Shaping a nanobody against a UPF0223 protein

One glutamate stands out on the UPF0223 protein from Bacillota. It projects from a helix beside a hydrophobic patch, and the starting nanobody surrounds it with hydroxyl groups. All structures and binding effects described here are computed predictions, not measurements.

Target sequence: MYDYPLDPSWSIDEITTVIALYNAVEKAYEGGIARHEFMNAYRAFTAIVDSQAMQKQLDRAFEKASSYSIYKVFKEAQKGVEWIQL

Starting nanobody: QVQLVESGGGLVQAGGSLRLSCAASGLSLSDILMGWFRQAPGKEREFVAAITSSGRTYYADSVKGRFTISRDNSKNTQYLQMNSLKPEDTAVYYCAAWQLTSDGGRLTISYWGQGTQVTVSS

Co-folded model of the target and the binder:
Amino acid sequence: MYDYPLDPSWSIDEITTVIALYNAVEKAYEGGIARHEFMNAYRAFTAIVDSQAMQKQLDRAFEKASSYSIYKVFKEAQKGVEWIQL
Amino acid sequence: QVQLVESGGGLVQAGGSLRLSCAASGLSLSDILMGWFRQAPGKEREFVAAITSSGRTYYADSVKGRFTISRDNSKNTQYLQMNSLKPEDTAVYYCAAWQLTSDGGRLTISYWGQGTQVTVSS
Repeated sequence: MYDYPLDPSWSIDEITTVIALYNAVEKAYEGGIARHEFMNAYRAFTAIVDSQAMQKQLDRAFEKASSYSIYKVFKEAQKGVEWIQL
Repeated sequence: QVQLVESGGGLVQAGGSLRLSCAASGLSLSDILMGWFRQAPGKEREFVAAITSSGRTYYADSVKGRFTISRDNSKNTQYLQMNSLKPEDTAVYYCAAWQLTSDGGRLTISYWGQGTQVTVSS
């Protein structure tokens, strides 16, 4: 049993930012997303959740719950493609 | 001009149900994240539920299994079905909408409703 990884101690800004990233990742797998749209969400996420350990923990938990990997979408974005679709 | 208008709040006995609605104007819901937050007296506003543009739903642990968020894009309206209500659910419930920024800046709630009171008596 897996819950989507939302930490109850997060501020409103943190929760809204993380859900926006989850949405961007969902788009990448389900129909595609523009690279700049994904990178906007990813940069906001890393700025507000600035611990790499927490970022990795969230990626693992989100993948367990959704089957989608944040990291794989980020790696596609780093290749410079304008449209990300997995 | 974007407006979010909540309705459906009220007084209900514990164990009861309410359905909140949030009608949007000046905004298409198909490309935006929607959600509900609540604020009890003396407490900070807290997350309740969200629905993404792809239709996936997210819930605070305190409401999982009792609350259901949904949306009807043809009516530009999102809903929060609240079942098995507890006195601890007493709060002003706010509809919210947000979307990604264009330059990777800090994400914040773009729009808030005025709030609707939910009171659950024991």

Numbering runs sequentially along each chain, without an antibody scheme. The glutamate is target E26, and it faces the nanobody's CDR2 loop. CDR1 and CDR3 meet the target around T16, I19 and A20, while framework residues cover target I12. Each round changes the incumbent, the best nanobody so far.

Round 1. S53R replaces a CDR2 serine that hydrogen-bonds to target N23, and R106L replaces a CDR3 arginine that grazes target D13. Would this variant bind more weakly than the start, or more strongly? Prediction: more weakly, most likely. L106 rests on target T17, but R53 finds no steady partner. Binder R56 gains a salt bridge to target E26, while binder T52 loses its hydrogen bond there. The lost hydrogen bonds may outweigh the gains.

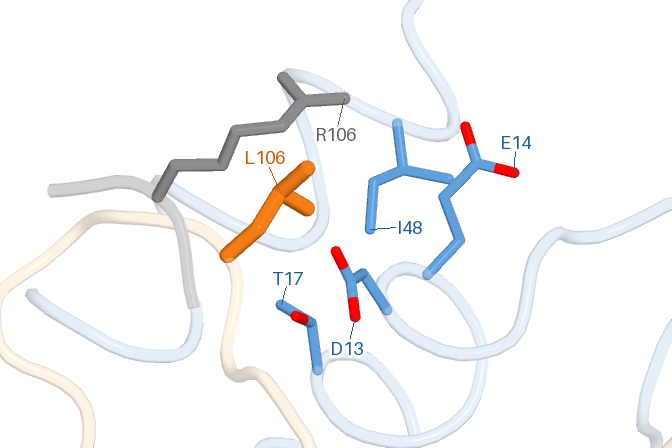
R106L near target D13 and T17, with the old side chain gray, the new one orange and target residues blue. Here and below, any dashes link polar atoms that lie close in one sampled model; the description keeps to bonds found in a majority of the models.

Round 2. Y58F removes the hydroxyl from a CDR2 tyrosine that lies against target Y4, L6, I19 and Y22 and hydrogen-bonds to E26. Is it likely to harm binding? Prediction: no, likely neutral. Phenylalanine keeps the packing. Binder T52 and S53 also lose hydrogen bonds, but R56 gains a salt bridge to target E26, which may compensate. The start remains the incumbent.

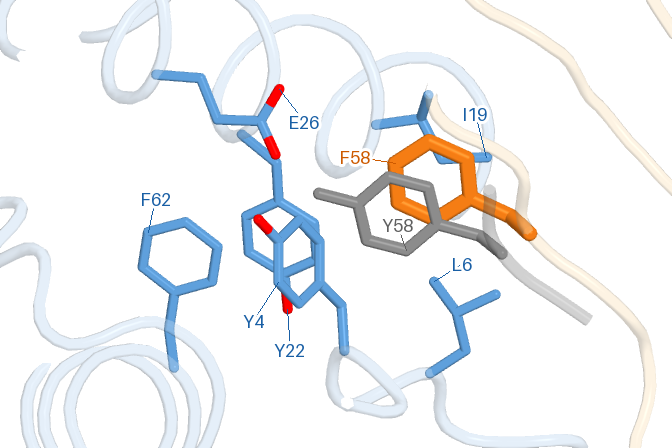
Y58F among target Y4, L6, I19, Y22 and E26.

Round 3. L33E puts an acid in CDR1, where leucine touches target I19, A20 and N23. Is the interaction likely to be reinforced? Prediction: no, likely badly undermined. Glutamate hydrogen-bonds to target N23 but lets go of I19 and A20. A charge is probably costly on this nonpolar surface, where it must shed water with no opposite charge to meet.

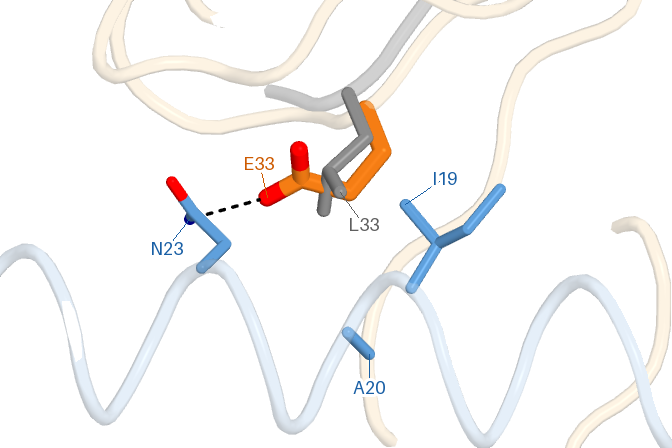
L33E beside target I19, A20 and N23.

Round 4. R56K changes a CDR2 arginine that hydrogen-bonds to target Y4, touches E26 and forms a salt bridge with E30. I109T changes a CDR3 contact with target T16. Would binding be weaker or stronger? Prediction: much weaker, most likely. No reliable bound structure emerges, so contacts cannot explain the result. Lysine keeps the charge but lacks arginine's broad hydrogen-bonding tip, and threonine offers less nonpolar surface. Either could matter.

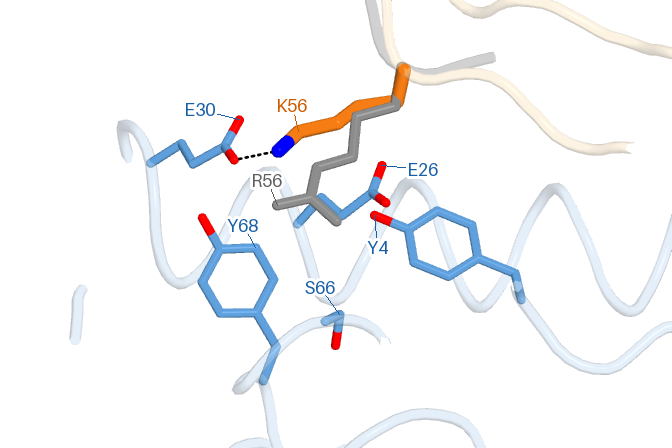
R56K with target Y4, E26, E30 and Y68.

Round 5. W98Q and L100W both fall in CDR3. W98 hydrogen-bonds to the backbone of target T16 and leans on T16 and I19, while L100 touches target A41. Is the pair likely to be harmful? Prediction: yes, likely harmful. W100 adds target A20, but Q98 keeps only the packing against T16. The new tryptophan apparently cannot make up for the old one.

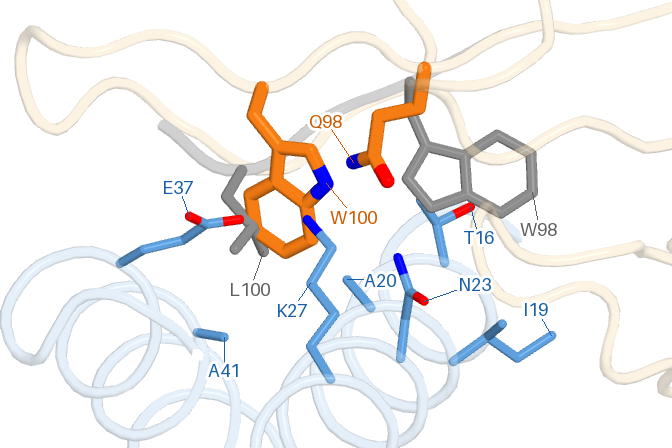
W98Q and L100W near target T16, I19, A20 and A41.

Round 6. S53T and Y58F alter CDR2 contacts with target N23 and the patch around Y22. In CDR3, R106F replaces the arginine grazing target D13, and L107R a leucine touching target T17 and A44. Are they likely to reinforce the interaction? Prediction: yes, likely reinforced. T53 keeps the hydrogen bonds, F58 keeps the packing, and R107 has no steady contact. F106 settles against target N40, R43 and A44, a plausible source of the gain, though it is not tested alone. All four changes carry forward.

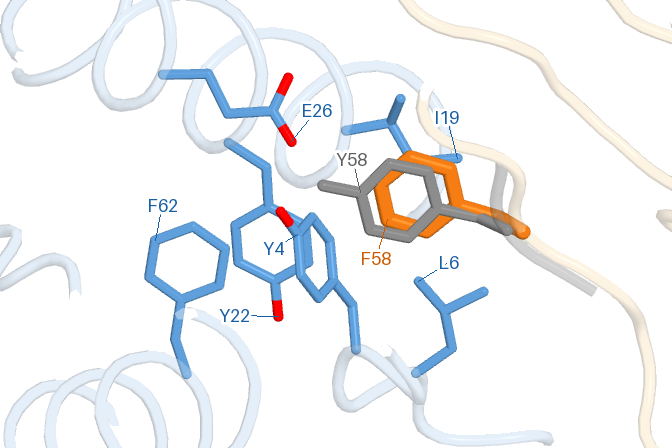
Y58F facing target Y4, L6, I19 and Y22.

Round 7. T52E changes a CDR2 threonine that touches target N23 and hydrogen-bonds to E26. With it, F58I, W98N and F106W replace the rings lying on target Y22, T16 and R43, respectively. Would the variant bind more weakly or more strongly? Prediction: far more weakly, most likely. The nanobody cannot be placed with confidence. Repulsion between E52 and target E26 is one suspect, and the loss of W98 is another.

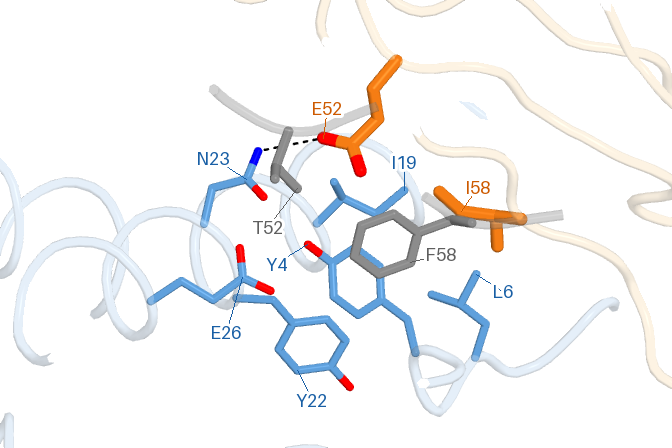
F58I and T52E with target Y4, Y22, N23 and E26.

Round 8. S54K puts lysine in place of a CDR2 serine that hydrogen-bonds to target E26. Is it likely to hurt binding? Prediction: no, likely neutral. Lysine gives up the bond and lies against target K27. The serine's bond therefore seems replaceable, though the change is not kept.

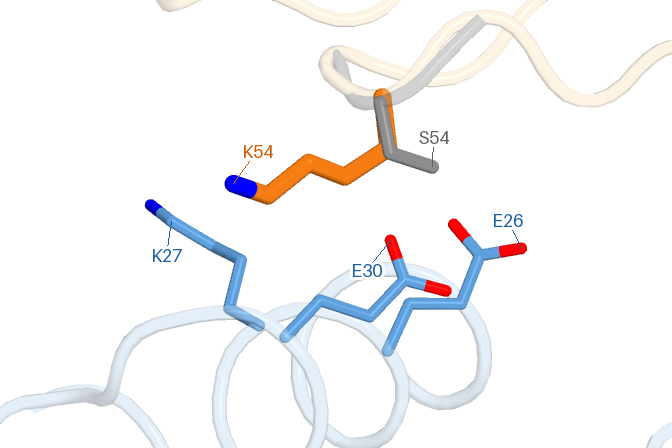
S54K near target E26, K27 and E30.

Round 9. F58L trades the CDR2 ring on target Y4, L6, I19 and Y22 for a smaller, branched side chain. Is it likely to reinforce the interaction? Prediction: yes, likely reinforced. Leucine touches the same residues, while binder T52 gains packing against target E26 and binder K64 against target D3. Less bulk may let the neighbouring residues sit closer. L58 joins the incumbent.

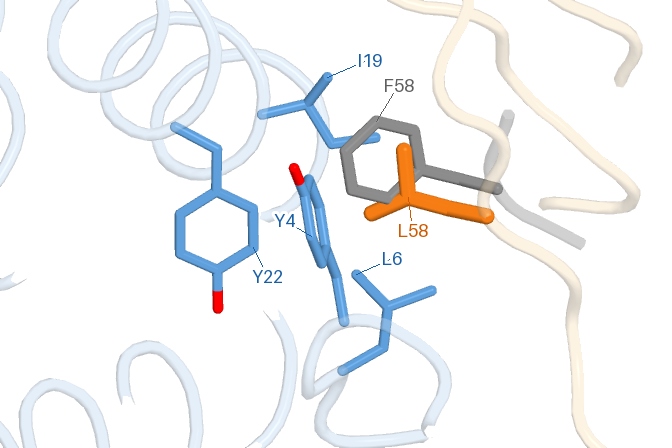
F58L among target Y4, L6, I19 and Y22.

Round 10. S54R replaces the serine bonded to target E26, and F106L replaces the CDR3 ring on target R43 and A44. Would binding be weaker or stronger? Prediction: probably neither, roughly equal. R54 forms a salt bridge with target E30 and hydrogen-bonds to its backbone. However, L106 only brushes target A47 and I48, and binder R56 loses a hydrogen bond to target Y68. Gains and losses may cancel, and the incumbent stays.

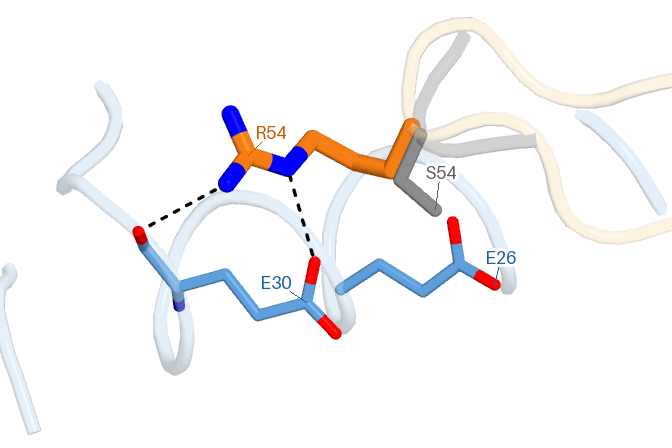
S54R beside target E26 and E30.

Round 11. L58Y returns tyrosine to the patch around target Y22, and W98L shrinks the residue on target T16 and I19. Is this likely to be harmful? Prediction: yes, likely very harmful. Y58 regains its bond to target E26, but L98 loses both target I19 and the backbone bond to T16. New framework contacts with those two target residues seem a poor substitute for tryptophan, though Y58 may share the blame.

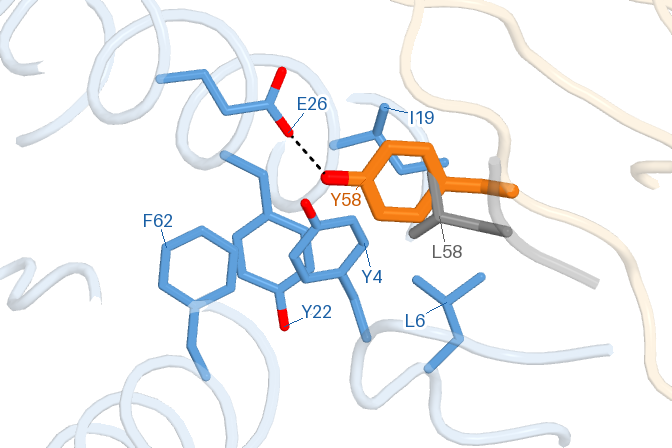
L58Y with target Y4, L6, I19, Y22 and E26.

Round 12. L58K, W98S and F106Q put polar side chains at the hydrophobic contacts with target Y22, I19 and A44, respectively. T108L changes a CDR3 threonine on target T16 and T17. Is the interaction likely to be reinforced? Prediction: no, likely severely undermined. There is no trustworthy complex to inspect, but stripping so much nonpolar surface from the binder is a reasonable explanation.

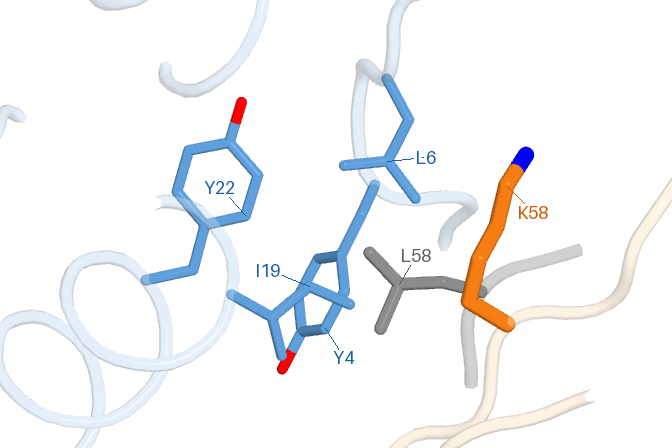
L58K facing target Y4, L6, I19 and Y22.

Round 13. T101D adds a negative charge at a CDR3 position that only skims target N40. Would the variant bind more weakly or more strongly? Prediction: probably neither, about equal. Aspartate skims N40 just as lightly, and presumably stays wet enough for its charge to cost little. The change is not kept.

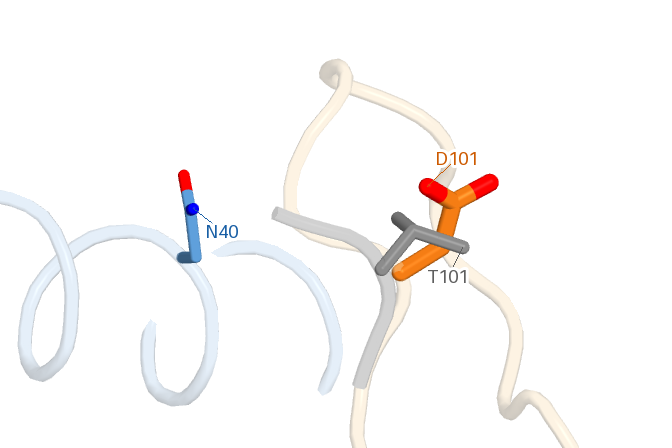
T101D next to target N40.

Round 14. L58Y, on the patch around target Y22, now comes with W98I at the contact with target T16 and I19. Is the pair likely to harm binding? Prediction: yes, likely harmful. Y58 bonds to target E26 but loses L6, and I98 touches only target T16. Isoleucine has neither tryptophan's reach nor its ring NH, which probably contributes. The contacts do not explain why the drop is smaller than in round 11.

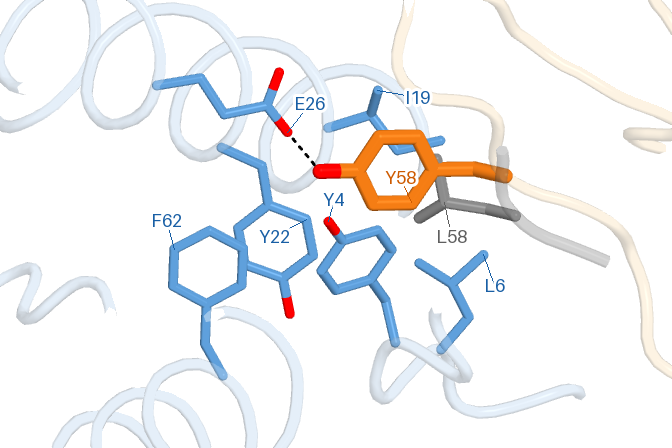
L58Y near target Y4, L6, Y22 and E26.

Round 15. L33F enlarges the CDR1 contact with target I19, A20 and N23, and L58F restores a ring beside target Y22. Y59D in CDR2 and S102R in CDR3 add charges at glancing contacts with target L6 and N40. Are they likely to reinforce the interaction? Prediction: no, likely greatly undermined. The binding geometry is uncertain. Round 9 suggests that F58 costs something, and F33 may crowd the helix, but the causes cannot be separated.

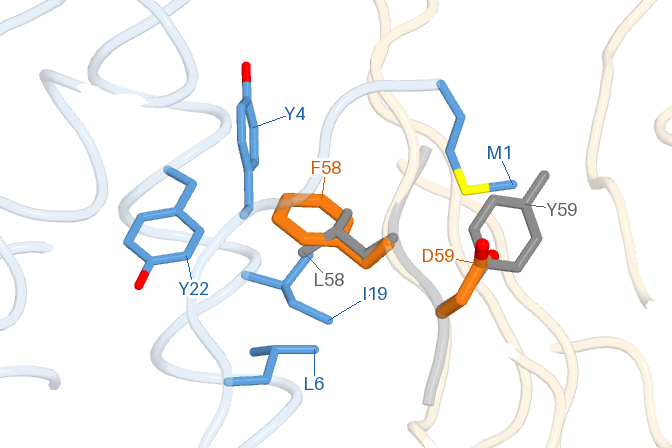
L58F and Y59D with target Y4, L6, I19 and Y22.

Round 16. T52Y puts a large ring in place of the CDR2 threonine that touches and hydrogen-bonds to target E26. Would binding be weaker or stronger? Prediction: much weaker, most likely. This change alone leaves no convincing bound arrangement. Tyrosine also has a hydroxyl, but carries it much farther out, so the position probably lacks room for it.

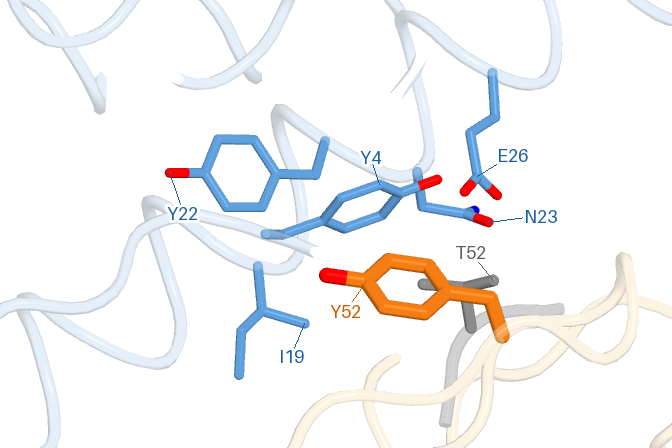
T52Y near target Y22, N23 and E26.

Round 17. T52H changes the same threonine at target E26. R56H replaces an arginine that now forms salt bridges with target E26 and E30, touches Y4 and hydrogen-bonds to Y68. Are the histidines likely to be harmful? Prediction: yes, likely very harmful. Again the contacts cannot be read reliably. Histidine may be too bulky at 52, and too short and too seldom charged at 56.

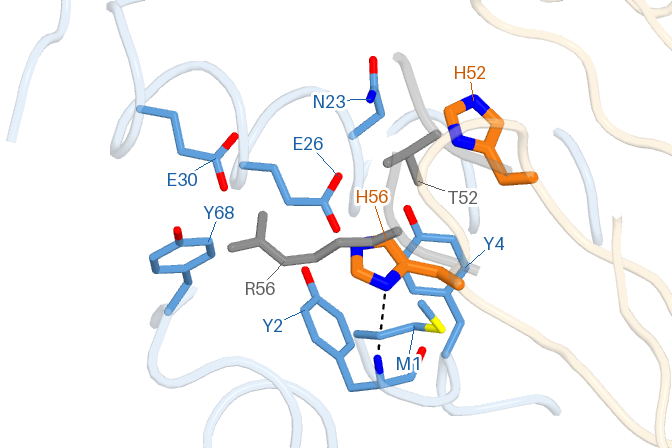
T52H and R56H with target Y4, E26, E30 and Y68.

Round 18. In CDR3, L100M changes a leucine now resting on target A20 and A41, and T101S trims the threonine skimming target N40. Is the interaction likely to be reinforced? Prediction: yes, likely reinforced. M100 keeps those contacts and adds target N40 and A44, while S101 makes a backbone hydrogen bond with N40. Flexible methionine and the smaller serine may together fit the loop more closely to this helix. Both carry forward.

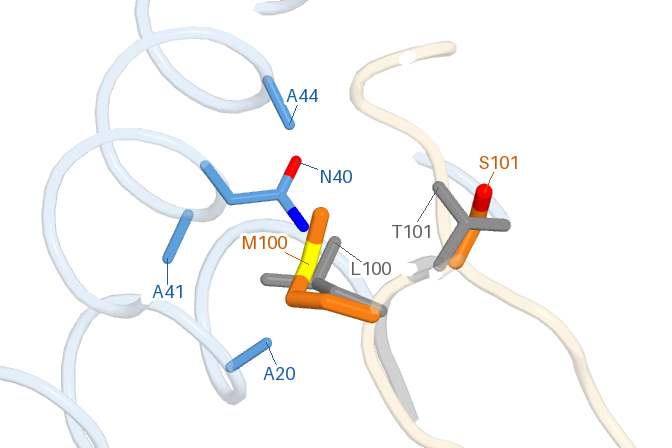
L100M and T101S beside target A20, N40, A41 and A44.

Round 19. L58Y and W98F change the contacts around target Y22 and I19. F106Y adds a hydroxyl to the ring on target N40, R43 and A44, and T108D replaces a threonine that hydrogen-bonds to target T16 and touches T17. Would the variant bind more weakly or more strongly? Prediction: far more weakly, most likely. Y58 bonds to target E26, but F98 holds only target T16, Y106 shifts to target A20, and D108 has no stable partner. The damage seems spread across CDR3.

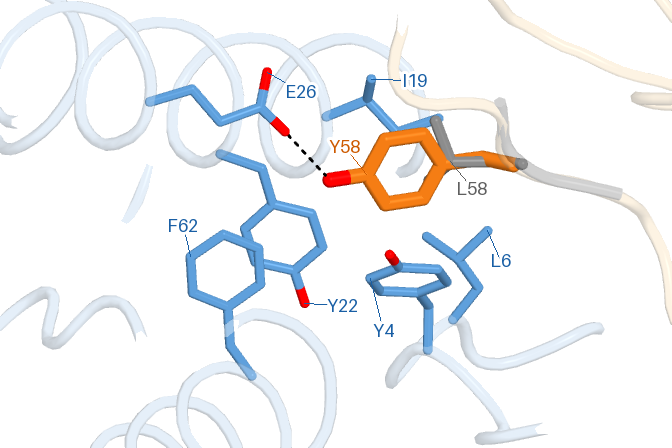
L58Y among target Y4, L6, I19, Y22 and E26.

The best design overall is the incumbent from round 18, which carries S53T, Y58L, L100M, T101S, R106F and L107R. It is predicted to bind far better than the start, with a confidently modelled interface.

Final nanobody: QVQLVESGGGLVQAGGSLRLSCAASGLSLSDILMGWFRQAPGKEREFVAAITTSGRTLYADSVKGRFTISRDNSKNTQYLQMNSLKPEDTAVYYCAAWQMSSDGGFRTISYWGQGTQVTVSS

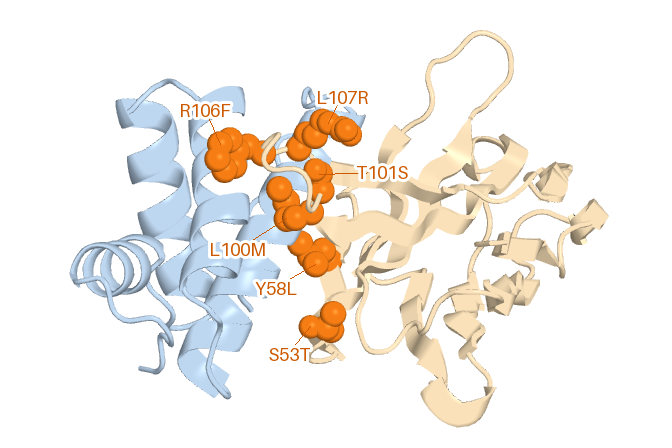
The final complex, with the target pale blue, the binder pale orange and side chains that differ from the start as orange spheres.

What does this target want from a binder? The predictions favor hydrophobic cover around target I19, supplied by binder L33, L58 and W98 alongside framework F47, with F37, R45 and W112 resting on target I12. Leucine is preferred to phenylalanine at 58. Tryptophan looks worth keeping at 98, where it combines packing with a hydrogen bond to the target backbone: every variant without it fares worse, although each also carries other changes.

Around target N23, E26 and E30, the predictions favor small hydroxyl-bearing residues at binder positions 52 and 53 and arginine at 56, while 54 tolerates a long, positive side chain. In CDR3, the favored combination sets methionine at 100, serine at 101 and phenylalanine at 106 against the target helix from N40 to A44, with threonine at 108 on target T16.

The clearest things to avoid are an acid at binder position 33 and a bulky ring at 52, each predicted to be very costly alone. Combined changes also argue against replacing R56 or making the hydrophobic contacts polar. In these models, an added hydrogen bond or salt bridge brings no net gain when packing is given up along with it.